# A nanobody against a pyridoxamine 5'-phosphate oxidase domain protein

This site posed a problem in mixed chemistry. A polar, charged patch lay beside a largely nonpolar helical stretch, and one set of binder loops had to cover both without stranding charges away from water. The target was a pyridoxamine 5'-phosphate oxidase N-terminal domain-containing protein from Thermodesulfobacteriota, and the binder was a 117-residue nanobody. All structures and binding effects described here were computed, and none was tested by experiment.

Target sequence: MSKELQEISRILSEAPMCFIATMDGTQPRVRAFQFQFERDGKLWFCTARNKDVFKQLQANPAVEICAVKQDMTWLRLTGKMALADDMAVKERVLAAQPLIKGIYGSADNPVFASLCLEHGEYVIADFSGNPPRKGMF

Starting nanobody: EVQLVESGGGLVQPGGSLRLSCVGSGRTDRLNFMGWYRQAPGQEPEFLARISIGGTTDYADSVKGRFTISRDLAKSTVYLQMDYLKPEDTAVYYCNAQDDFPLDSAWGQGTQVTVSS

A model of the two together, with the target as the first chain:
């Protein structure tokens, strides 16, 4: 795992939630997501297949993600979200997240989906007066 | 915005049954939870049952074995089957829907259930 990916994962984990922007045709849409964890160089999330966001990602995988920590460090990521249905990821989510387990029951529930971001561009900024840090991950 | 309309309340004898319906406007299949609460006069609202987007059900201990929640996704409707009704089940019954935490919650206007001999 690169130093960049380690830092991105830490920021996503420390922020209470993140916001994922998607395209609905030409209309941008945004909603809150909970980052789950990094595994195998991928940033993992989950959702239900019948949510509007899932259909939007099927049509156009381009995303931007924004997260802000309590200390006002902020992160923006751009990339393509993969609709990867990974049973091991879903089992780990349910073991760690009682509220999510209450929604889906089991990892093989047909509406329960995992999503991942594999690579893209990042911007990390804060109020230190230093220029934003930018790169690829 | 989801709007919810309850029906099926009424007067029933102890030991009887009622089936409540809650019809939602728009797409209710994308809501994280739909469920039922009740409130008797002078009391706090009481959670009864909910069904999640994944089809998982949850019940309050006070109604387990007597009440059953179900849904018809094609009709955007959630049902509460209430069996073996008791006078203490007398209350206004409310349908509730919750989307993504914490922003979107909707309530119906309620339907009166009265259990009396």
């Amino acid at each position: 795992m690169s130093k960049e990916l380690q830092e991105i994962s830490r920021i996503l984990s420390e922020a209470p939630m993140c916001f994922i922007a998607t395209m609905d045709g030409t209309q941008p849409r945004v909603r809150a997501f909970q980052f789950q964890f990094e595994r195998d160089g991928k940033l993992w999330f989950c959702t239900a297949r019948n949510k509007d966001v899932f259909k939007q990602l099927q049509a156009n995988p381009a995303v931007e993600i924004c997260a802000v920590k309590q200390d006002m460090t902020w992160l923006r990521l751009t990339g393509k979200m993969a609709l990867a249905d990974d049973m091991a990821v879903k089992e780990r989510v349910l073991a760690a997240q009682p509220l999510i387990k209450g929604i889906y029951g089991s990892a093989d529930n047909p509406v329960f989906a995992s999503l991942c971001l594999e690579h893209g561009e990042y911007v990390i900024a804060d109020f230190s007066g230093n220029p934003p840090r930018k790169g690829m991950f | 915005e989801v709007q919810l309309v309850e029906s099926g309340g009424g007067l029933v004898q102890p030991g009887g049954s009622l089936r409540l319906s809650c019809v939602g406007s728009g797409r209710t299949d994308r809501l994280n939870f739909m469920g039922w609460y009740r409130q008797a006069p002078g009391q706090e609202p009481e959670f009864l049952a909910r069904i999640s987007i994944g089809g998982t059900t949850d019940y309050a201990d006070s109604v387990k074995g007597r009440f059953t929640i179900s849904r018809d996704l094609a009709k955007s409707t959630v049902y509460l089957q209430m069996d073996y009704l008791k006078p203490e089940d007398t209350a206004v019954y409310y349908c509730n829907a919750q989307d993504d935490f914490p922003l979107d919650s909707a309530w119906g206007q309620g339907t009166q259930v009265t259990v009396s001999s």

Numbering runs sequentially along each chain and follows no antibody scheme. Every mutation was in the binder.

In the starting model, CDR1 and CDR3 gathered around the target's Asn50, Lys51 and Asp52, with the binder's Asn32, Asp99 and Asp100 all engaging the lysine. CDR2 reached from this patch to the target's Ile103 and Asn109.

## 1. Position 32

Glycine in place of Asn32 was predicted to disfavor binding strongly. The CDR1 asparagine had hydrogen-bonded to the target's Lys51, and without it the complex could not be modeled with confidence. Glycine offers no side chain and loosens the backbone, either of which may have mattered. The starting design was kept.

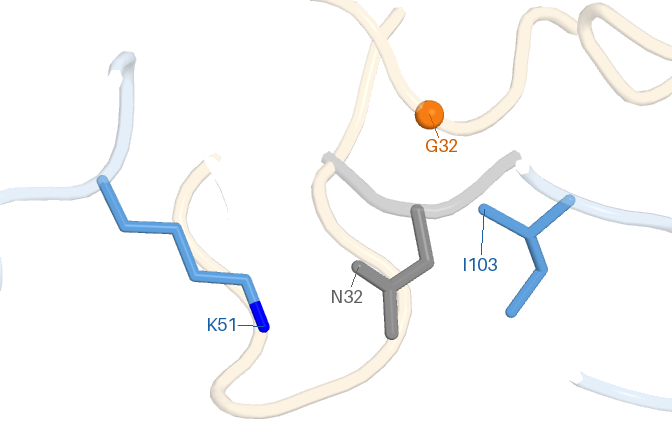
Glycine in place of Asn32 near the target's Lys51 and Ile103, with the old side chain gray, the new residue orange and target residues blue. Only one of the repeated predictions is pictured each time, with dashes for its possible hydrogen bonds; the text counts only contacts that most of the models share.

## 2. Positions 53, 54 and 100

With threonine in place of Ile53, alanine in place of Gly54 and asparagine in place of Asp100, predicted affinity fell steeply. In CDR2, Ile53 had rested against the target's Ala48, Asn50 and Lys51, and the Gly54 backbone had bonded to the target's Asn109. Asp100, in CDR3, had formed a salt bridge with the same lysine. No reliable pose emerged, so the loss could not be assigned to one mutation. All three were dropped.

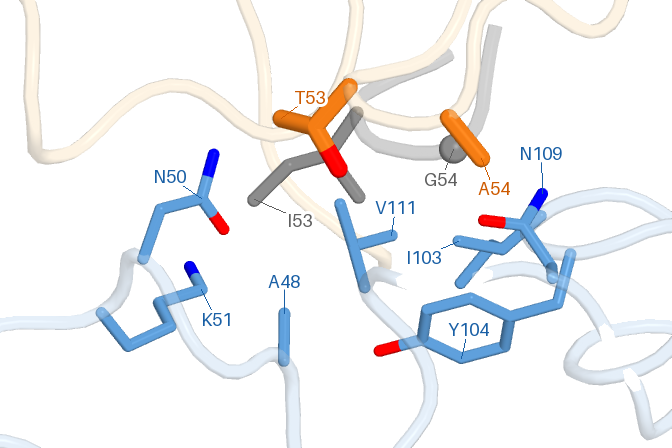
Threonine in place of Ile53 and alanine in place of Gly54, overlaid on the earlier pose near the target's Ala48, Asn50, Lys51 and Asn109.

## 3. Positions 31, 56 and 105

The variant with phenylalanine in place of Leu31, valine in place of Thr56 and glutamine in place of Ser105 performed better in the predictions than the starting design. Thr56 in CDR2 had hydrogen-bonded to the backbone of the target's Ile103. Valine, similar in shape but nonpolar, lay against the target's Tyr104 instead, plausibly a good match for an aromatic ring. Binder positions 31 and 105 had no lasting target contact before or after, though they may have contributed indirectly. This became the best design so far.

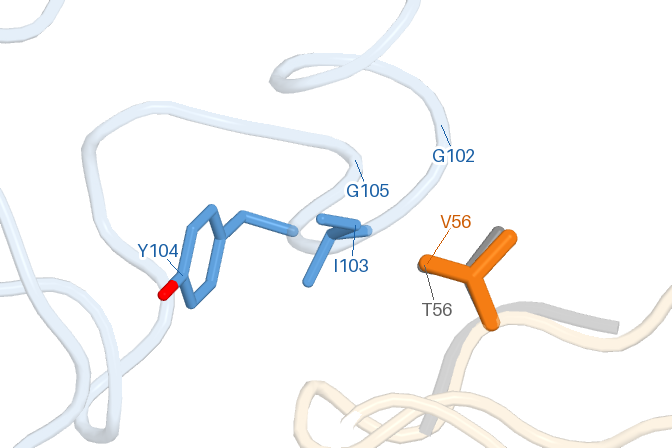
Valine in place of Thr56 beside the target's Gly102, Ile103, Tyr104 and Gly105.

## 4. Positions 53, 56 and 100

Together, histidine in place of Ile53, isoleucine in place of Val56 and serine in place of Asp100 weighed heavily against predicted binding. The old residues had supplied the fit around the target's Ala48, the contact with its Tyr104 and a salt bridge to its Lys51. The new placement was too uncertain to interpret, and the variant was discarded. Like variant 2, it put a more polar residue at position 53, but both also changed other contacts.

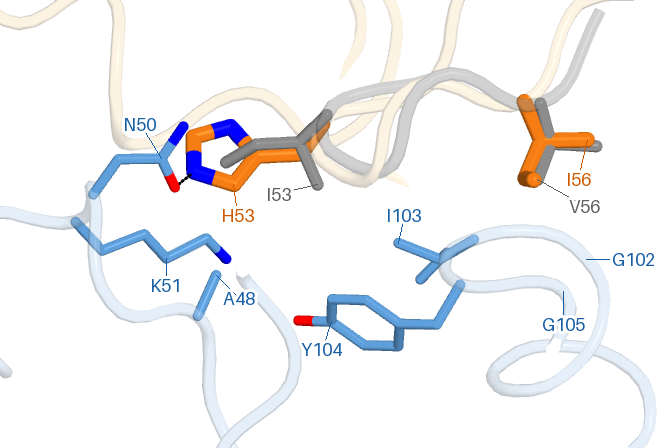
Histidine in place of Ile53 and isoleucine in place of Val56, with the target's Ala48, Lys51, Ile103 and Tyr104.

## 5. Positions 27 and 52

Under lysine in place of both Arg27 and Ser52, computed affinity moved far downward. Arg27 in CDR1 had bonded to the target's Asn50 backbone and paired with its Asp52, despite the like charge of its Lys55 nearby. Ser52 in CDR2 had nestled against the target's Ile103 and bonded to its backbone. A long, charged side chain may not fit there, though no dependable pose was available to check. Neither lysine was kept.

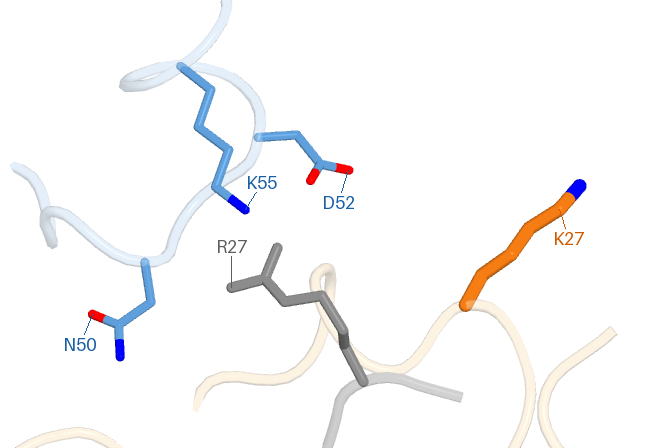
Lysine in place of Arg27, overlaid on the earlier pose near the target's Asn50, Asp52 and Lys55.

## 6. Positions 29, 52, 56 and 101

The variant with glutamate in place of Asp29, asparagine in place of Ser52, proline in place of Val56 and leucine in place of Phe101 was predicted to perform far worse than the best design so far. The old residues had touched the target's Asn50, Ile103, Tyr104 and Ala32, respectively. With all three loops altered and no trustworthy complex, the cause stayed open, although proline could have strained CDR2. The set was abandoned.

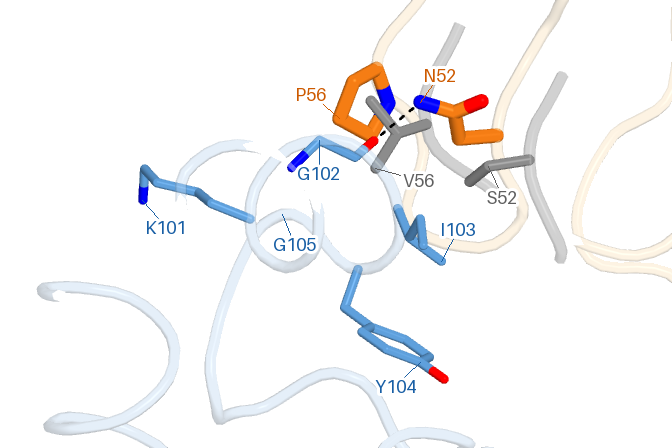
Proline in place of Val56 and asparagine in place of Ser52 near the target's Gly102, Ile103 and Tyr104.

## 7. Positions 32, 52 and 56

Glutamate in place of Asn32, valine in place of Ser52 and histidine in place of Val56 sharply disfavored binding in the model. These mutations replaced residues that had contacted the target's Lys51, Ile103 and Tyr104, and no convincing pose remained. Valine has no hydroxyl to repeat serine's bond to the target backbone, which was one possible cause. The best design so far stood.

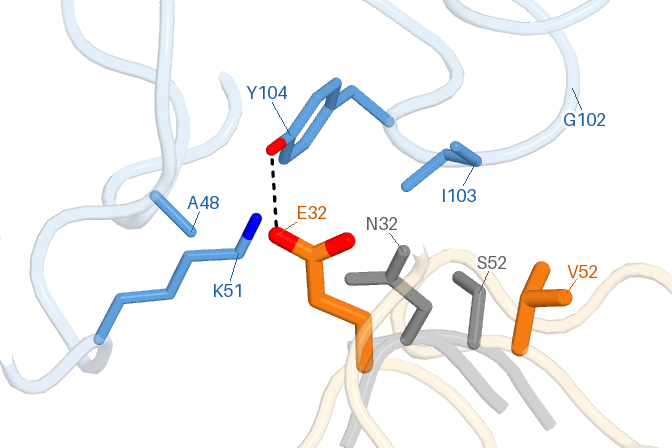
Glutamate in place of Asn32 and valine in place of Ser52, with the target's Lys51, Ile103 and Tyr104.

## 8. Position 31

With valine in place of Phe31, predicted affinity declined. Neither residue held a consistent target contact, but the surroundings shifted. The binder's Asp99 lost its salt bridge to the target's Lys51, and binder Arg27 lost its bond to the target's Asn50 backbone. Binder Asp29 also moved close to the like-charged target Asp52. This suggested that phenylalanine helped shape CDR1, and it was retained.

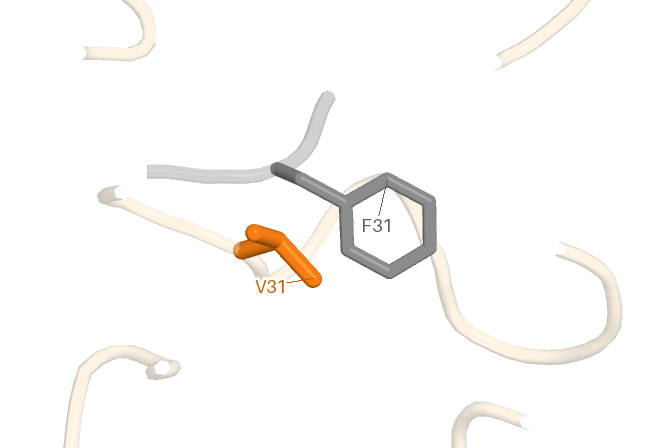
Valine in place of Phe31, with no target residue close enough to be drawn.

## 9. Position 32

The variant with aspartate in place of Asn32 performed on par with the best design so far in the predictions. The hydrogen bond to the target's Lys51 became a salt bridge, while binder Phe101 lost contact with the target's Ala32. That loss, or the cost of adding a carboxylate where two already served the lysine, may have offset any gain. The mutation was not adopted.

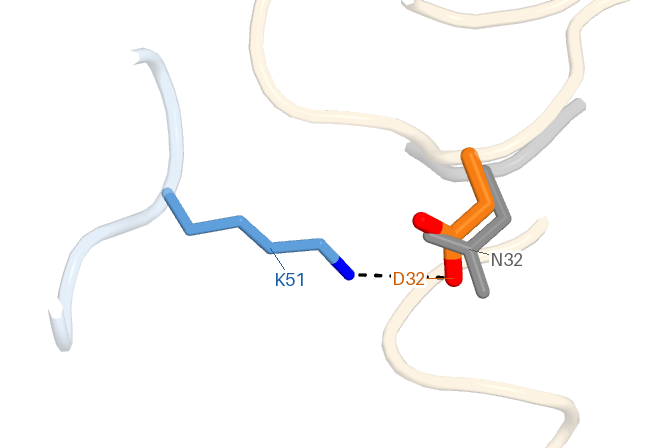
Aspartate in place of Asn32 beside the target's Lys51.

## 10. Positions 29, 30, 32 and 100

Glutamate in place of Asp29, lysine in place of Arg30, aspartate in place of Asn32 and methionine in place of Asp100 together favored predicted binding. Glu29 stayed against the target's Asn50 but lost the backbone bond. Where Arg30 had only grazed the target, Lys30 made a backbone bond to its Lys51 and a salt bridge to its Asp52.

Binder Asp32 paired with the target's Lys51, while Met100 gave up that role and settled against the target's Ile103. One reading was that the charge had been relocated, freeing CDR3 to cover nonpolar surface. No mutation could be credited alone, and all four were carried forward.

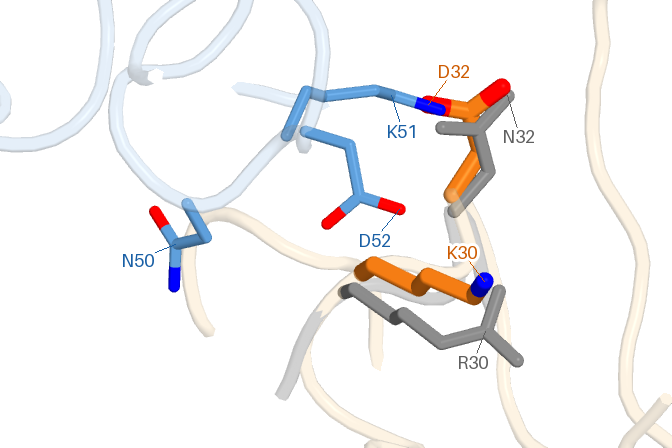
Lysine in place of Arg30 and aspartate in place of Asn32, with the target's Asn50, Lys51 and Asp52.

## 11. Positions 52 and 101

Under arginine in place of Ser52 and tyrosine in place of Phe101, modeled affinity dropped a long way. Ser52 had still been bonded to the target's Ile103 backbone, and Phe101 had lain against the target's Met17. Arginine's bulk or tyrosine's hydroxyl could have upset these contacts, but the pose was too doubtful to tell. Both were rejected.

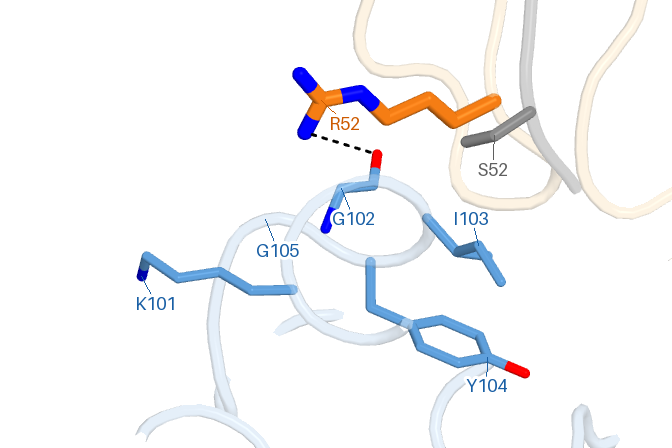
Arginine in place of Ser52 near the target's Gly102, Ile103 and Tyr104.

## 12. Positions 98 and 102

The variant with alanine in place of Gln98 and glycine in place of Pro102 was predicted to outperform the best design so far. Neither CDR3 position held onto the target before or after. Elsewhere, binder Asp32, Phe33 and Met100 gained contacts with the target's Ile103, Leu99 and Ile100, respectively. Binder Lys30 lost its bond and salt bridge, and Arg27 lost its backbone hydrogen bond. A more pliable CDR3 may have let the binder lean toward the nonpolar helix. Both mutations were kept.

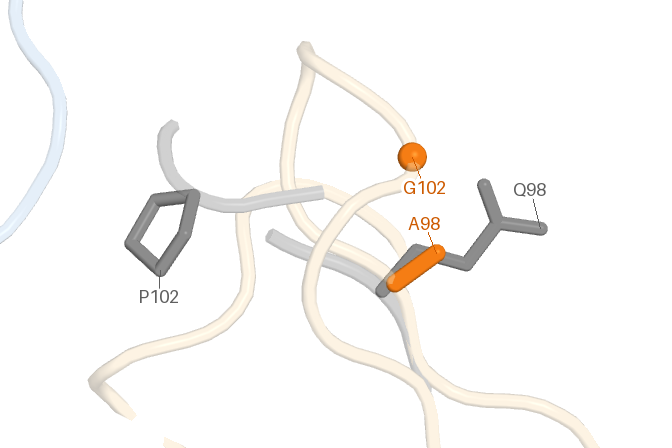
Glycine in place of Pro102 and alanine in place of Gln98, with the old binder overlaid on the new pose and no target residue close enough to be drawn.

## 13. Positions 30 and 32

Glutamate in place of Lys30 with valine in place of Asp32 was predicted to disfavor binding. Position 30 only brushed the target's Lys51 either way. Val32 kept contact with the target's Ile103 but could not pair with the lysine, and binder Phe101 parted from the target's Phe33. The missing polar partner was a likely cause, though the charge reversal at position 30 may have added to it. Neither mutation was retained.

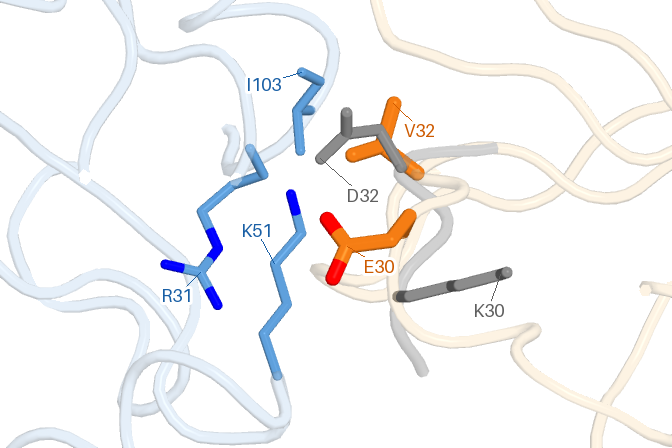
Valine in place of Asp32 and glutamate in place of Lys30, with the target's Arg31, Lys51 and Ile103.

## 14. Positions 31, 33 and 100

With leucine in place of Phe31, tryptophan in place of Phe33 and serine in place of Met100, computed affinity went down. Position 31 remained at the margin of the interface. Trp33 kept the target's Ile103 but traded its Leu99 for its Gly102. Met100 had covered the target's Leu99, Ile100 and Ile103, which the short, polar serine scarcely reached. Binder Arg27 also lost its salt bridge to the target's Asp52. New contacts from binder Thr28 and Ile53 apparently did not compensate, and the variant was set aside.

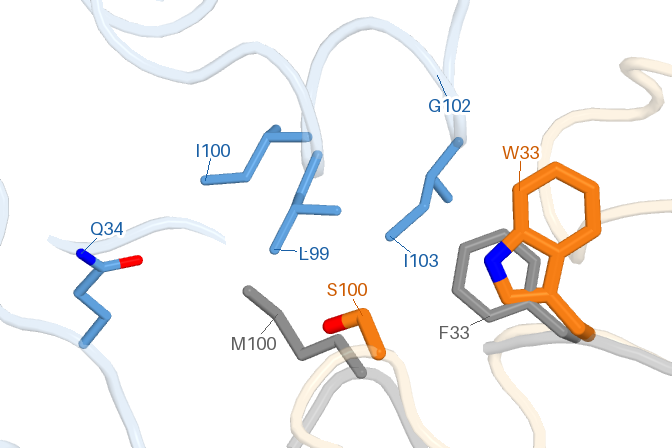
Tryptophan in place of Phe33 and serine in place of Met100, with the target's Leu99, Ile100, Gly102 and Ile103.

## 15. Position 55

The variant with leucine in place of Gly55 performed better than the best design so far in the predictions. Both residues merely skimmed the target's Ile103, and the one new contact was between binder Phe33 and the target's Gly102. Leucine may have steadied CDR2, but the contacts did not clearly explain the gain. It was kept.

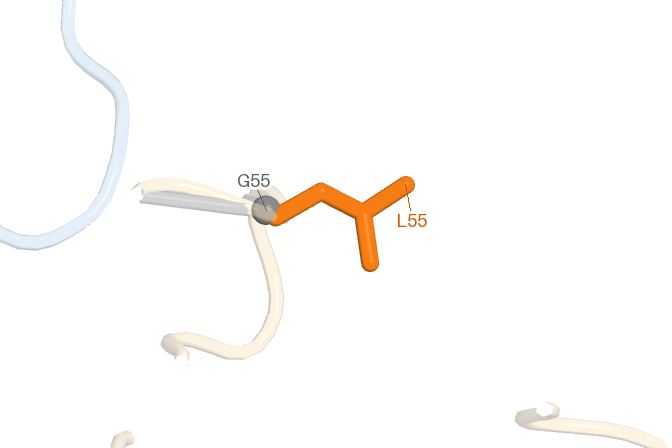
Leucine in place of Gly55, with no target residue close enough to be drawn.

## The resulting design

Variant 15 was the best overall, combining the mutations of variants 3, 10, 12 and 15. It was predicted to bind far better than the starting nanobody, and its interface was modeled with confidence.

Final nanobody: EVQLVESGGGLVQPGGSLRLSCVGSGRTEKFDFMGWYRQAPGQEPEFLARISIGLVTDYADSVKGRFTISRDLAKSTVYLQMDYLKPEDTAVYYCNAADMFGLDQAWGQGTQVTVSS

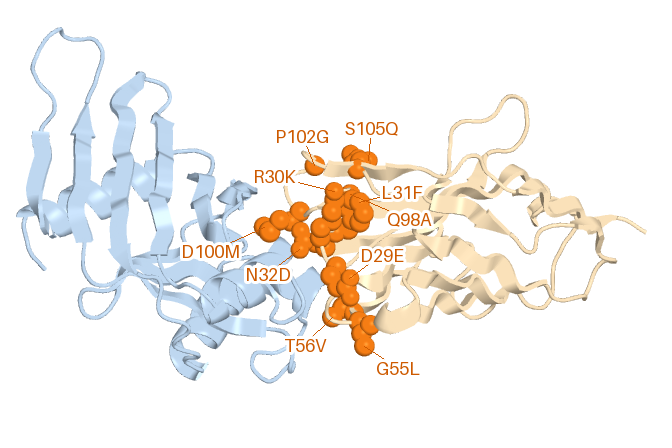
The final complex, with the target pale blue, the binder pale orange and side chains that differ from the start as orange spheres.

## What the predictions favored

The predictions favored nonpolar cover for the target's helical stretch from Leu99 to Tyr104, supplied by binder Phe33, Val56 and Met100. Binder Phe101 and Leu103 extended that cover to the target's Met17, with the phenylalanine also reaching the target's Ala32, Phe33 and Gln34.

At the polar patch, the target's Lys51 was best served by aspartate or asparagine at binder position 32, and its Asp52 paired with binder Arg27. In CDR2, the small hydroxyl side chain of Ser52 and the backbone of Gly54 bonded to the target's Ile103 backbone, while nonpolar Ile53 fitted beside the target's Ala48. Away from close contact, the predictions preferred the binder's Phe31, its Leu55 and the Ala98 and Gly102 pair, perhaps for their effects on loop shape.

The clearest mutations to avoid were glycine at position 32 and valine at position 31, each unfavorable on its own. Every variant that replaced Ser52, Ile53, Gly54 or Phe101, or put serine at position 100, also lost predicted affinity, although always alongside other mutations.